Client: My target is bacterial holo-[acyl-carrier-protein] synthase: MDKPVFAIDGISIGVDIIEVERIRAAFRRFGDRFLRKHFTPDEIAYCNAKVRPAESLAARFAAKEAFAKAYPGKTPLRWVDVEVAKLGKRPYYRLHRAAALYIAELSLTHTHEHAVAMAMVKLKDPS

The starting design is a 71-residue minibinder: MERPLRNAFGGAVEAVAAHPPELLRVRERPNALIGFSRLTDRTAVRYEVYVDEDERLRISVEIIPIEDVNQ

Co-folded model of the target and the binder:
């Protein structure tokens, strides 16, 4: 089963867990190309300002994957179409292009070693 | 909001089950479904789908000590 998609009442849920070390390893191998492919400039700036940037990057990576697993649309998504932003300490999705047809709720947590994200995605009402 | 909540619970369980960690338990309450999976030898992920005070469907994830799964 490629990903769980639940269209009852139009709500889909996705979950992702990632090891922070996988983000560190990807950055060591690919450098800034890894960052620019997967994260917006705002996300990079925010994460690089943190004491442990890889933890914040892993959290955002997990959030993008969780959204992708829940995403019921046919148009392929770019990583940067699913942006993670903050209002105070509350993370939320800022959605672009095809992803912007949807609204989504994000829950996100991490330790030094793992990041976990849960997304709940619904097509916007047509009104 | 019972129908959307029940459907979201099924979705949450299936989303967790598609992940490598096996579900340890599922706990159902009147306004919430709570699932747990092992993350490490000492920690678990707690997944929750619930209805808040404004009758809106919400989600939450949390990493907890494994010994707290039974509480």
């Amino acid at each position: 089963m490629d990903k769980p998609v639940f269209a009852i009442d139009g709500i889909s849920i996705g979950v992702d867990i990632i090891e922070v070390e996988r983000i560190r390893a990807a950055f060591r191998r690919f450098g800034d190309r890894f960052l620019r492919k997967h994260f917006t400039p705002d996300e990079i700036a925010y994460c690089n300002a943190k004491v442990r940037p890889a933890e914040s990057l892993a959290a955002r990576f997990a959030a993008k994957e969780a959204f992708a697993k829940a995403y019921p649309g046919k148009t392929p998504l770019r990583w940067v179409d699913v942006e993670v932003a903050k209002l105070g300490k509350r993370p939320y999705y800022r959605l672009h292009r095809a992803a912007a047809l949807y609204i989504a709720e994000l829950s996100l947590t991490h330790t030094h070693e793992h990041a976990v994200a849960m997304a709940m995605v619904k097509l916007k009402d047509p009104s | 909001m019972e129908r959307p909540l029940r459907n979201a619970f099924g979705g949450a369980v299936e989303a967790v089950a598609a992940h490598p960690p096996e579900l340890l338990r599922v706990r159902e309450r009147p306004n919430a479904l709570i699932g747990f999976s092992r993350l490490t030898d000492r920690t678990a992920v707690r997944y929750e789908v619930y209805v808040d005070e404004d009758e809106r469907l919400r989600i939450s994830v949390e990493i907890i000590p494994i010994e707290d799964v039974n509480q």

Where do they meet?

Consultant: Binder strand 4 runs along the target strand from E105 to H110, with its side chains reaching across to target V116, M118 and M120. Binder helix 1 and strands 2 and 3 add contacts around target V15 to I17, H114 and V116. All structures and binding outcomes here are computed, not measured. Each mutant is compared with the reference, meaning the best design so far.

Client: Binder I63, on strand 4, touches target T109, H110, T111 and V116. What does I63Y do?

Consultant: The mutant is predicted to bind much more weakly. Tyrosine keeps target T109, H110 and T111 but loses V116. Its large, flat ring probably cannot settle where the compact isoleucine fits.

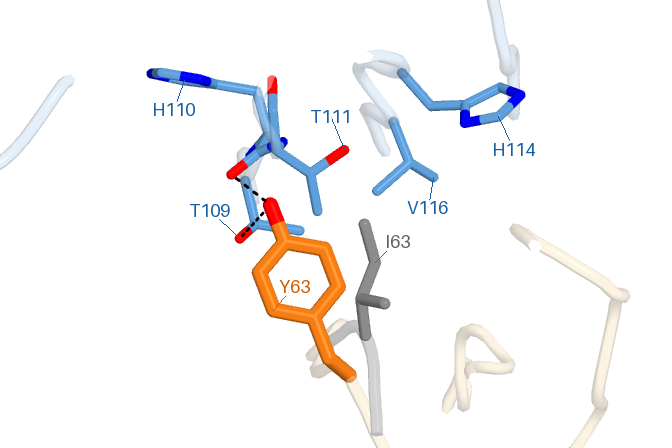
Binder I63Y beside target T109, H110, T111 and V116, with the old side chain gray, the new one orange and target residues blue. Throughout, dashed lines are the polar contacts of just the one model drawn; the description keeps to bonds found in a majority of the models.

Client: And S60K? Binder S60, on the same strand, only grazes target S107 and M118.

Consultant: Predicted binding is about the same. Lysine makes the same marginal contacts, so its length and charge seem to find little use.

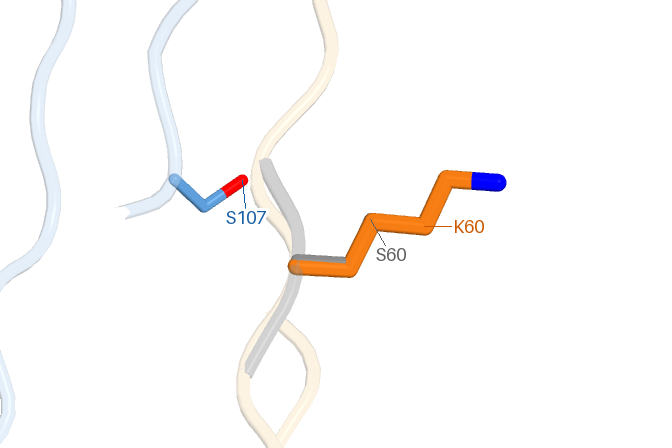
Binder S60K next to target S107.

Client: Binder E48, on strand 3, just brushes target M118. How does E48G fare?

Consultant: It is predicted to bind about as tightly as the reference. Glycine stays on the fringe of target M118, while binder P4 picks up target I8. The glutamate apparently contributes little.

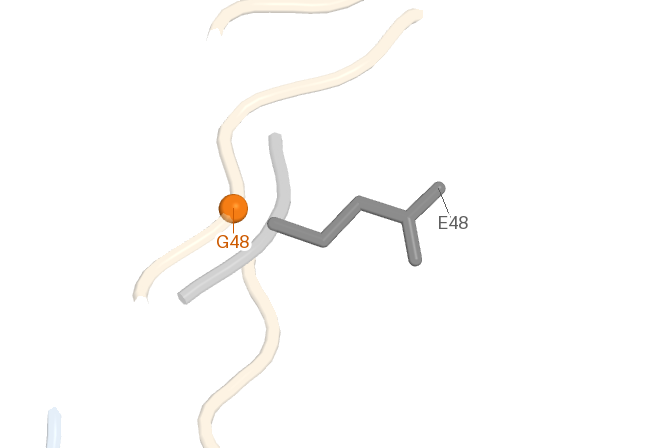
Binder E48G, with no target residue close enough to draw.

Client: What about V16L in helix 1, where the valine lightly touches target V15?

Consultant: The prediction hardly moves. Leucine touches target V15 just as lightly, and a new contact between binder L57 and target I11 brings no evident benefit.

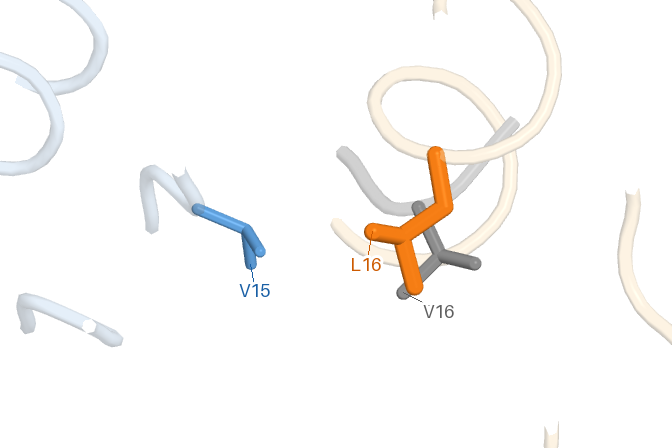
Binder V16L near target V15.

Client: Binder E14, also in helix 1, has no consistent target partner. What happens with E14A?

Consultant: Predicted binding is essentially unchanged. Alanine finds no partner either, which may be why removing the charge matters so little.

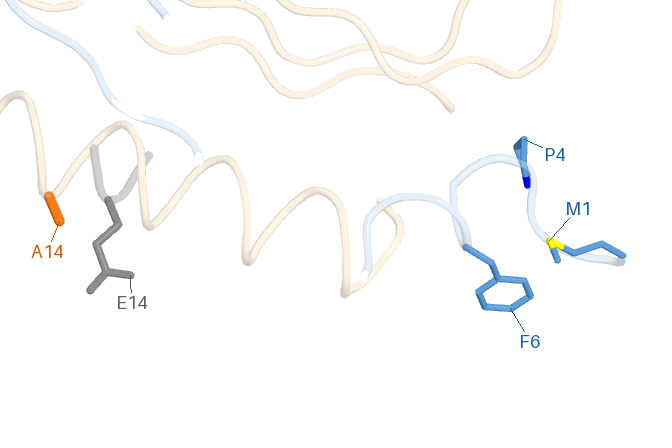
Binder E14A with target M1, P4 and F6.

Client: On strand 4, binder V61 makes a backbone hydrogen bond to target S107 and nestles among S107, L108, V116 and M118. What of V61T?

Consultant: This mutant is predicted to bind more weakly. Threonine keeps the backbone bond and adds a hydrogen bond to target S107, but loses L108. Binder R58 also leans onto target E105. Threonine is about valine's size, so the likely cost is a hydroxyl in largely nonpolar surroundings.

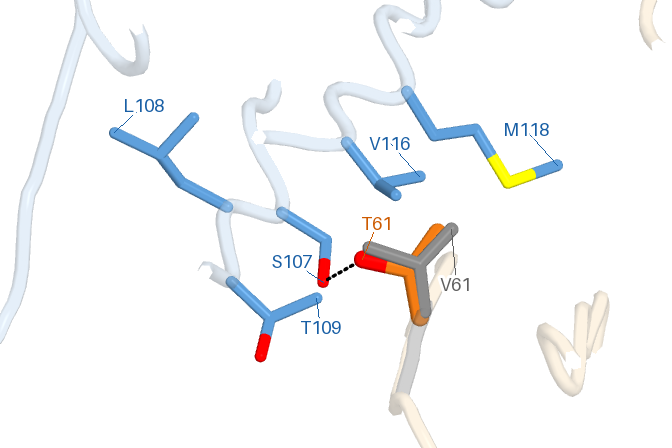
Binder V61T among target S107, L108, V116 and M118.

Client: And V61A, replacing that same valine?

Consultant: It too is predicted to bind more weakly. The backbone bond to target S107 survives, but the side-chain packing disappears. New contacts from binder A15 to target V5 and binder P21 to target I17 don't compensate. The site seems to need nonpolar bulk as well as strand pairing.

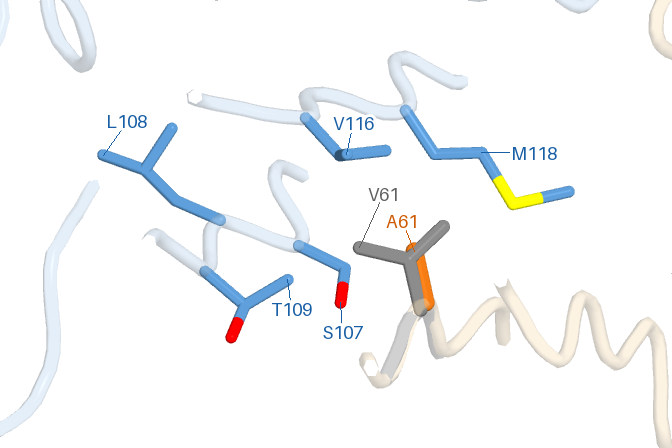
Binder V61A among target S107, L108, V116 and M118.

Client: Binder G11, in helix 1, scarcely reaches target I13. What does G11L give?

Consultant: A mutant predicted to bind more tightly, which becomes the reference. Leucine lies against target F6, I11 and I13. On strand 4, binder R58 packs against target E105, and binder I59 gains a backbone hydrogen bond to it. Leucine probably covers a hydrophobic patch that glycine leaves open, and it may also steady the helix.

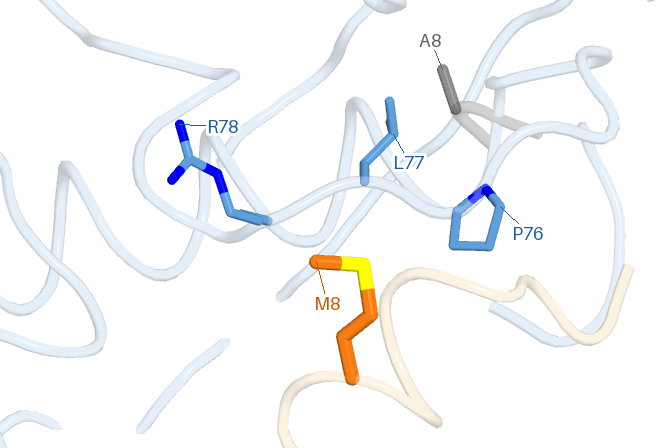
Binder A8M with target P76, L77 and R78.

Client: What about A8M, made on the starting design before G11L? Binder A8, in helix 1, only skims target I13.

Consultant: It is predicted to bind about as tightly as the start, so it is not carried forward. The binder shifts on the target, and methionine finds no lasting contact, which makes its own effect hard to read. G11L remains the reference.

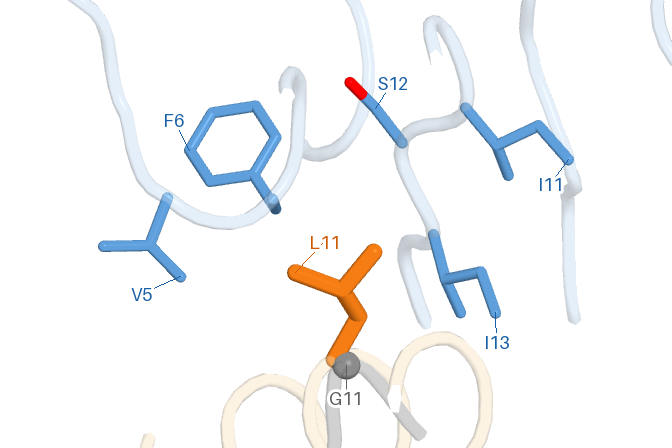
Binder G11L beside target F6, I11 and I13.

Client: With L11 in place, what about P4R+A8V in helix 1? Binder P4 has no regular contact, and A8 only skims target I13.

Consultant: Together they are predicted to bind more tightly, and both join the reference. Binder R4 forms a salt bridge with target D9, and V8 meets target I11 and I13. Binder H19 gains target V15, binder Y47 moves from target V15 to M118, and binder A12 loses target I13. Charge pairing and hydrophobic burial could each help, but neither edit is isolated.

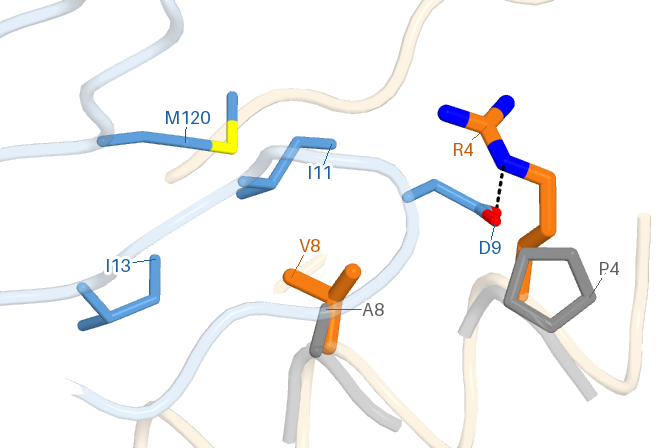
Binder P4R+A8V with target D9, I11, I13 and M120.

Client: So binder Y47, on strand 3, now rests on target M118. How does Y47V compare?

Consultant: It is predicted to bind far more weakly. Valine still reaches target M118, but binder A15 loses target I13 and G14, and binder H19 loses target V15. The aromatic ring may help hold helix 1 against the target.

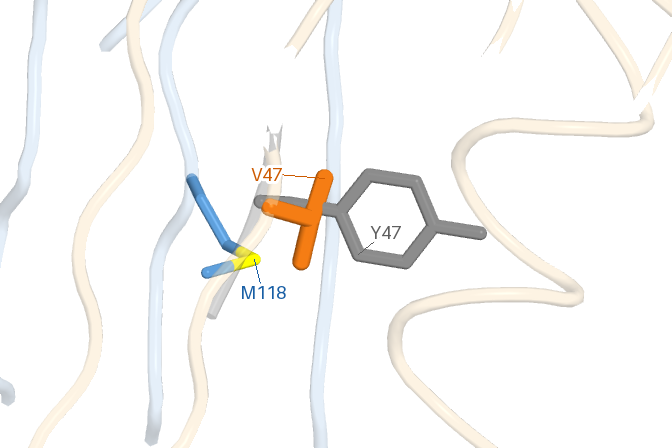
Binder Y47V next to target M118.

Client: Binder P20 sits in the loop after helix 1, without a stable target contact. What does P20G do?

Consultant: The mutant is predicted to bind more tightly, so G20 is carried forward. Glycine has no stable contact either, while binder A15 loses target I13 and G14, and binder L39 loses target I17. The contacts don't explain the gain, though a more flexible loop might relieve strain.

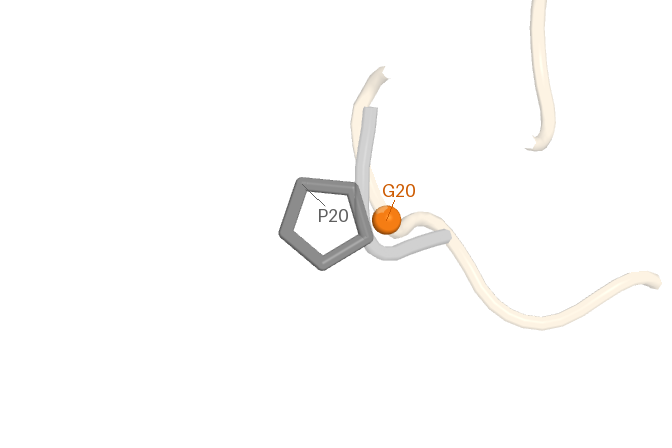
Binder P20G, with no target residue near enough to draw.

Client: Binder R58 forms a salt bridge with target E105, and V61 still sits among target S107, L108, V116 and M118. What about R58K+V61L?

Consultant: That pair is predicted to bind much more weakly. Lysine loses target E105 and lies near the like charge of target R90. Leucine keeps valine's contacts and adds target T109 and A117. Among other shifts, binder N7 and V8 lose their hold on target I8, I11 and I13. The lost salt bridge, crowding by leucine, or both could be responsible.

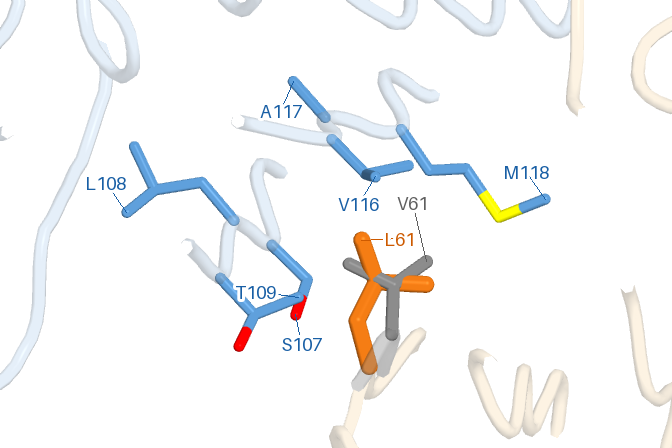
Binder V61L among target S107, L108, T109, V116, A117 and M118.

Client: Back at binder I63, against target T109, H110, T111 and V116, what is the effect of I63T?

Consultant: With threonine, the design is predicted to bind more weakly. Only target T109 remains in contact there, and the binder shifts, its V8 trading target I11 and I13 for I8. Taken with I63Y, this suggests a need for a medium-sized aliphatic side chain.

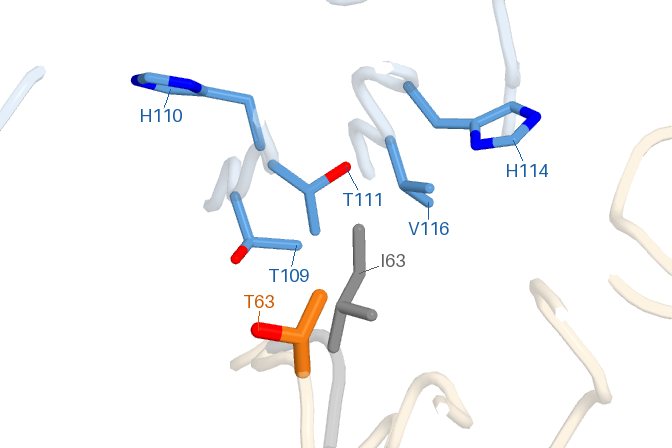
Binder I63T beside target T109, H110, T111 and V116.

Client: In the reference, binder L11 touches target F6, A7, I8 and I13. And L11A?

Consultant: It is predicted to bind far more weakly. Alanine retains only target I13. Binder N7, A12 and E14 also lose target I8, M118 and F6, respectively. Alanine suits helices well, so leucine's value probably lies mainly in its nonpolar reach.

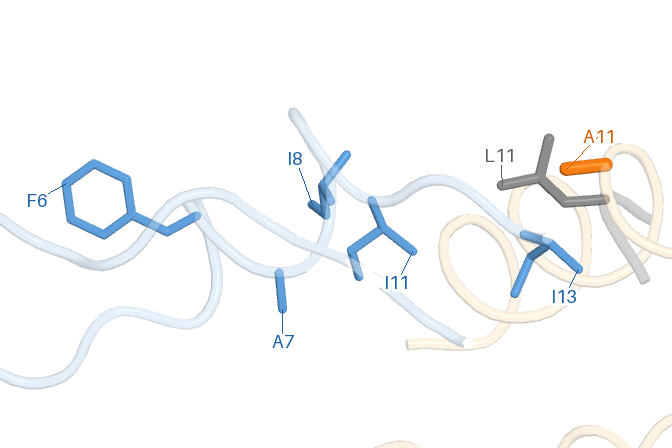
Binder L11A with target F6, A7, I8 and I13.

Client: Its neighbor, binder A12, lies against target M118. How does A12G do?

Consultant: This one is predicted to bind more weakly. Glycine loses target M118 and merely brushes I13. Binder Y47 also loses target M118, and binder E14 loses target F6. The methyl group probably fills a small gap, and glycine may loosen the helix too.

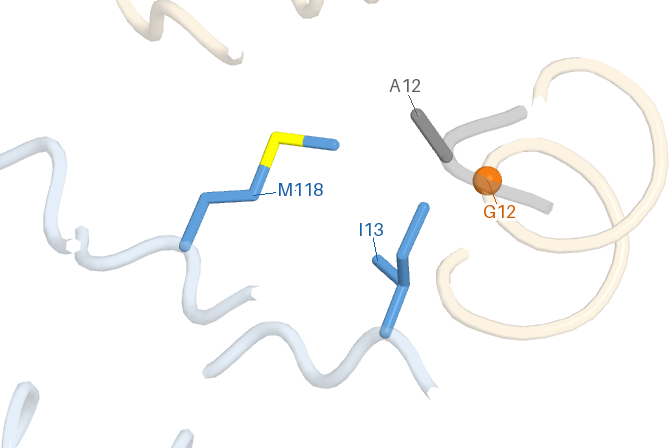
Binder A12G near target I13 and M118.

Client: What about L39Y+Y47I? Binder L39, on strand 2, touches target H114, and Y47 touches target M118.

Consultant: The combination is predicted to bind more weakly. Binder Y39 keeps target H114 and adds I17, while I47 keeps target M118. Other contacts rearrange, with binder A12 losing target M118 and binder I63 losing target H110. Given Y47V, losing the ring at 47 is a plausible cause, but the two edits can't be separated.

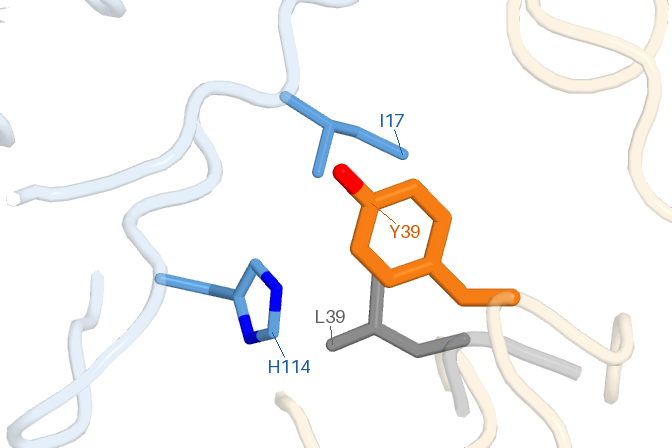
Binder L39Y beside target I17 and H114.

Client: And L11V, at the leucine touching target F6, A7, I8 and I13?

Consultant: The valine mutant is predicted to bind more weakly. It touches the same residues, but binder A12 loses target M118, and binder H19 loses its packing and hydrogen bond with target V15. Valine is shorter and less suited to helices, so it may seat helix 1 less well.

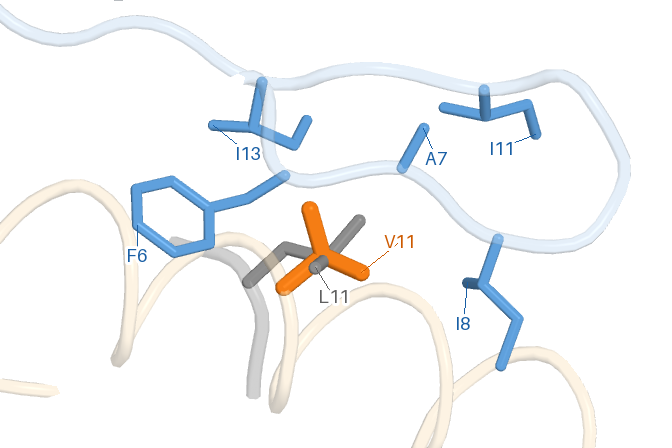
Binder L11V with target F6, A7, I8 and I13.

Client: Binder A18, in helix 1, contacts target F6, while S60 grazes target S107. What does A18G+S60D do?

Consultant: It is predicted to bind much more weakly. Glycine loses target F6, and aspartate stays marginal to target S107 and M118. Binder A12 and Y47 both lose target M118, with Y47 moving to target V15. A looser helix could be responsible, but so could aspartate, which is poorly suited to strands. Tolerance of S60K doesn't settle which.

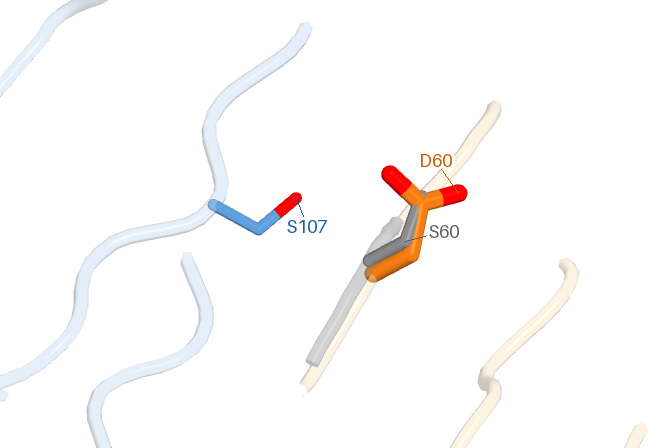
Binder S60D next to target S107.

Client: Which design comes out best overall?

Consultant: The one carrying P4R+A8V+G11L+P20G, which has a confidently modelled interface and is predicted to bind far more tightly than the start: MERRLRNVFGLAVEAVAAHGPELLRVRERPNALIGFSRLTDRTAVRYEVYVDEDERLRISVEIIPIEDVNQ

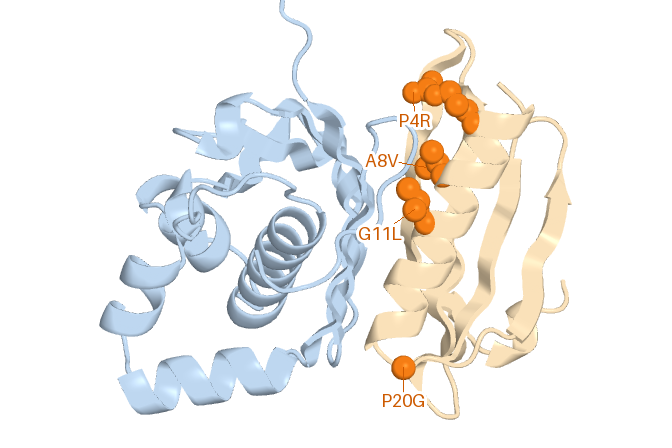
The whole final complex, with the target pale blue, the binder pale orange and side chains that differ from the start as orange spheres.

Client: What does this target want from a binder?

Consultant: The predictions favor a paired strand and a helix sharing a hydrophobic surface. On the strand, binder I59 and V61 make backbone hydrogen bonds to target E105 and S107, and binder R58 forms a salt bridge with target E105. Aliphatic side chains at binder 57, 59, 61 and 63 cover target M120, M118 and V116, with valine preferred at 61 and isoleucine at 63.

On the helix, they favor leucine at 11 against target F6, I8 and I13, and alanine at 12 against target M118. Binder A18 meets target F6, and binder H19 hydrogen bonds to target V15 and K69. Binder R4 and V8 are favored as a pair, although in the final model R4 lies near the like charge of target K122, without the D9 salt bridge. Tyrosine at 47 and glycine at 20 seem to help indirectly.

They disfavor smaller side chains at binder 11, 12, 47 and 61, threonine at 61 or 63, and tyrosine at 63.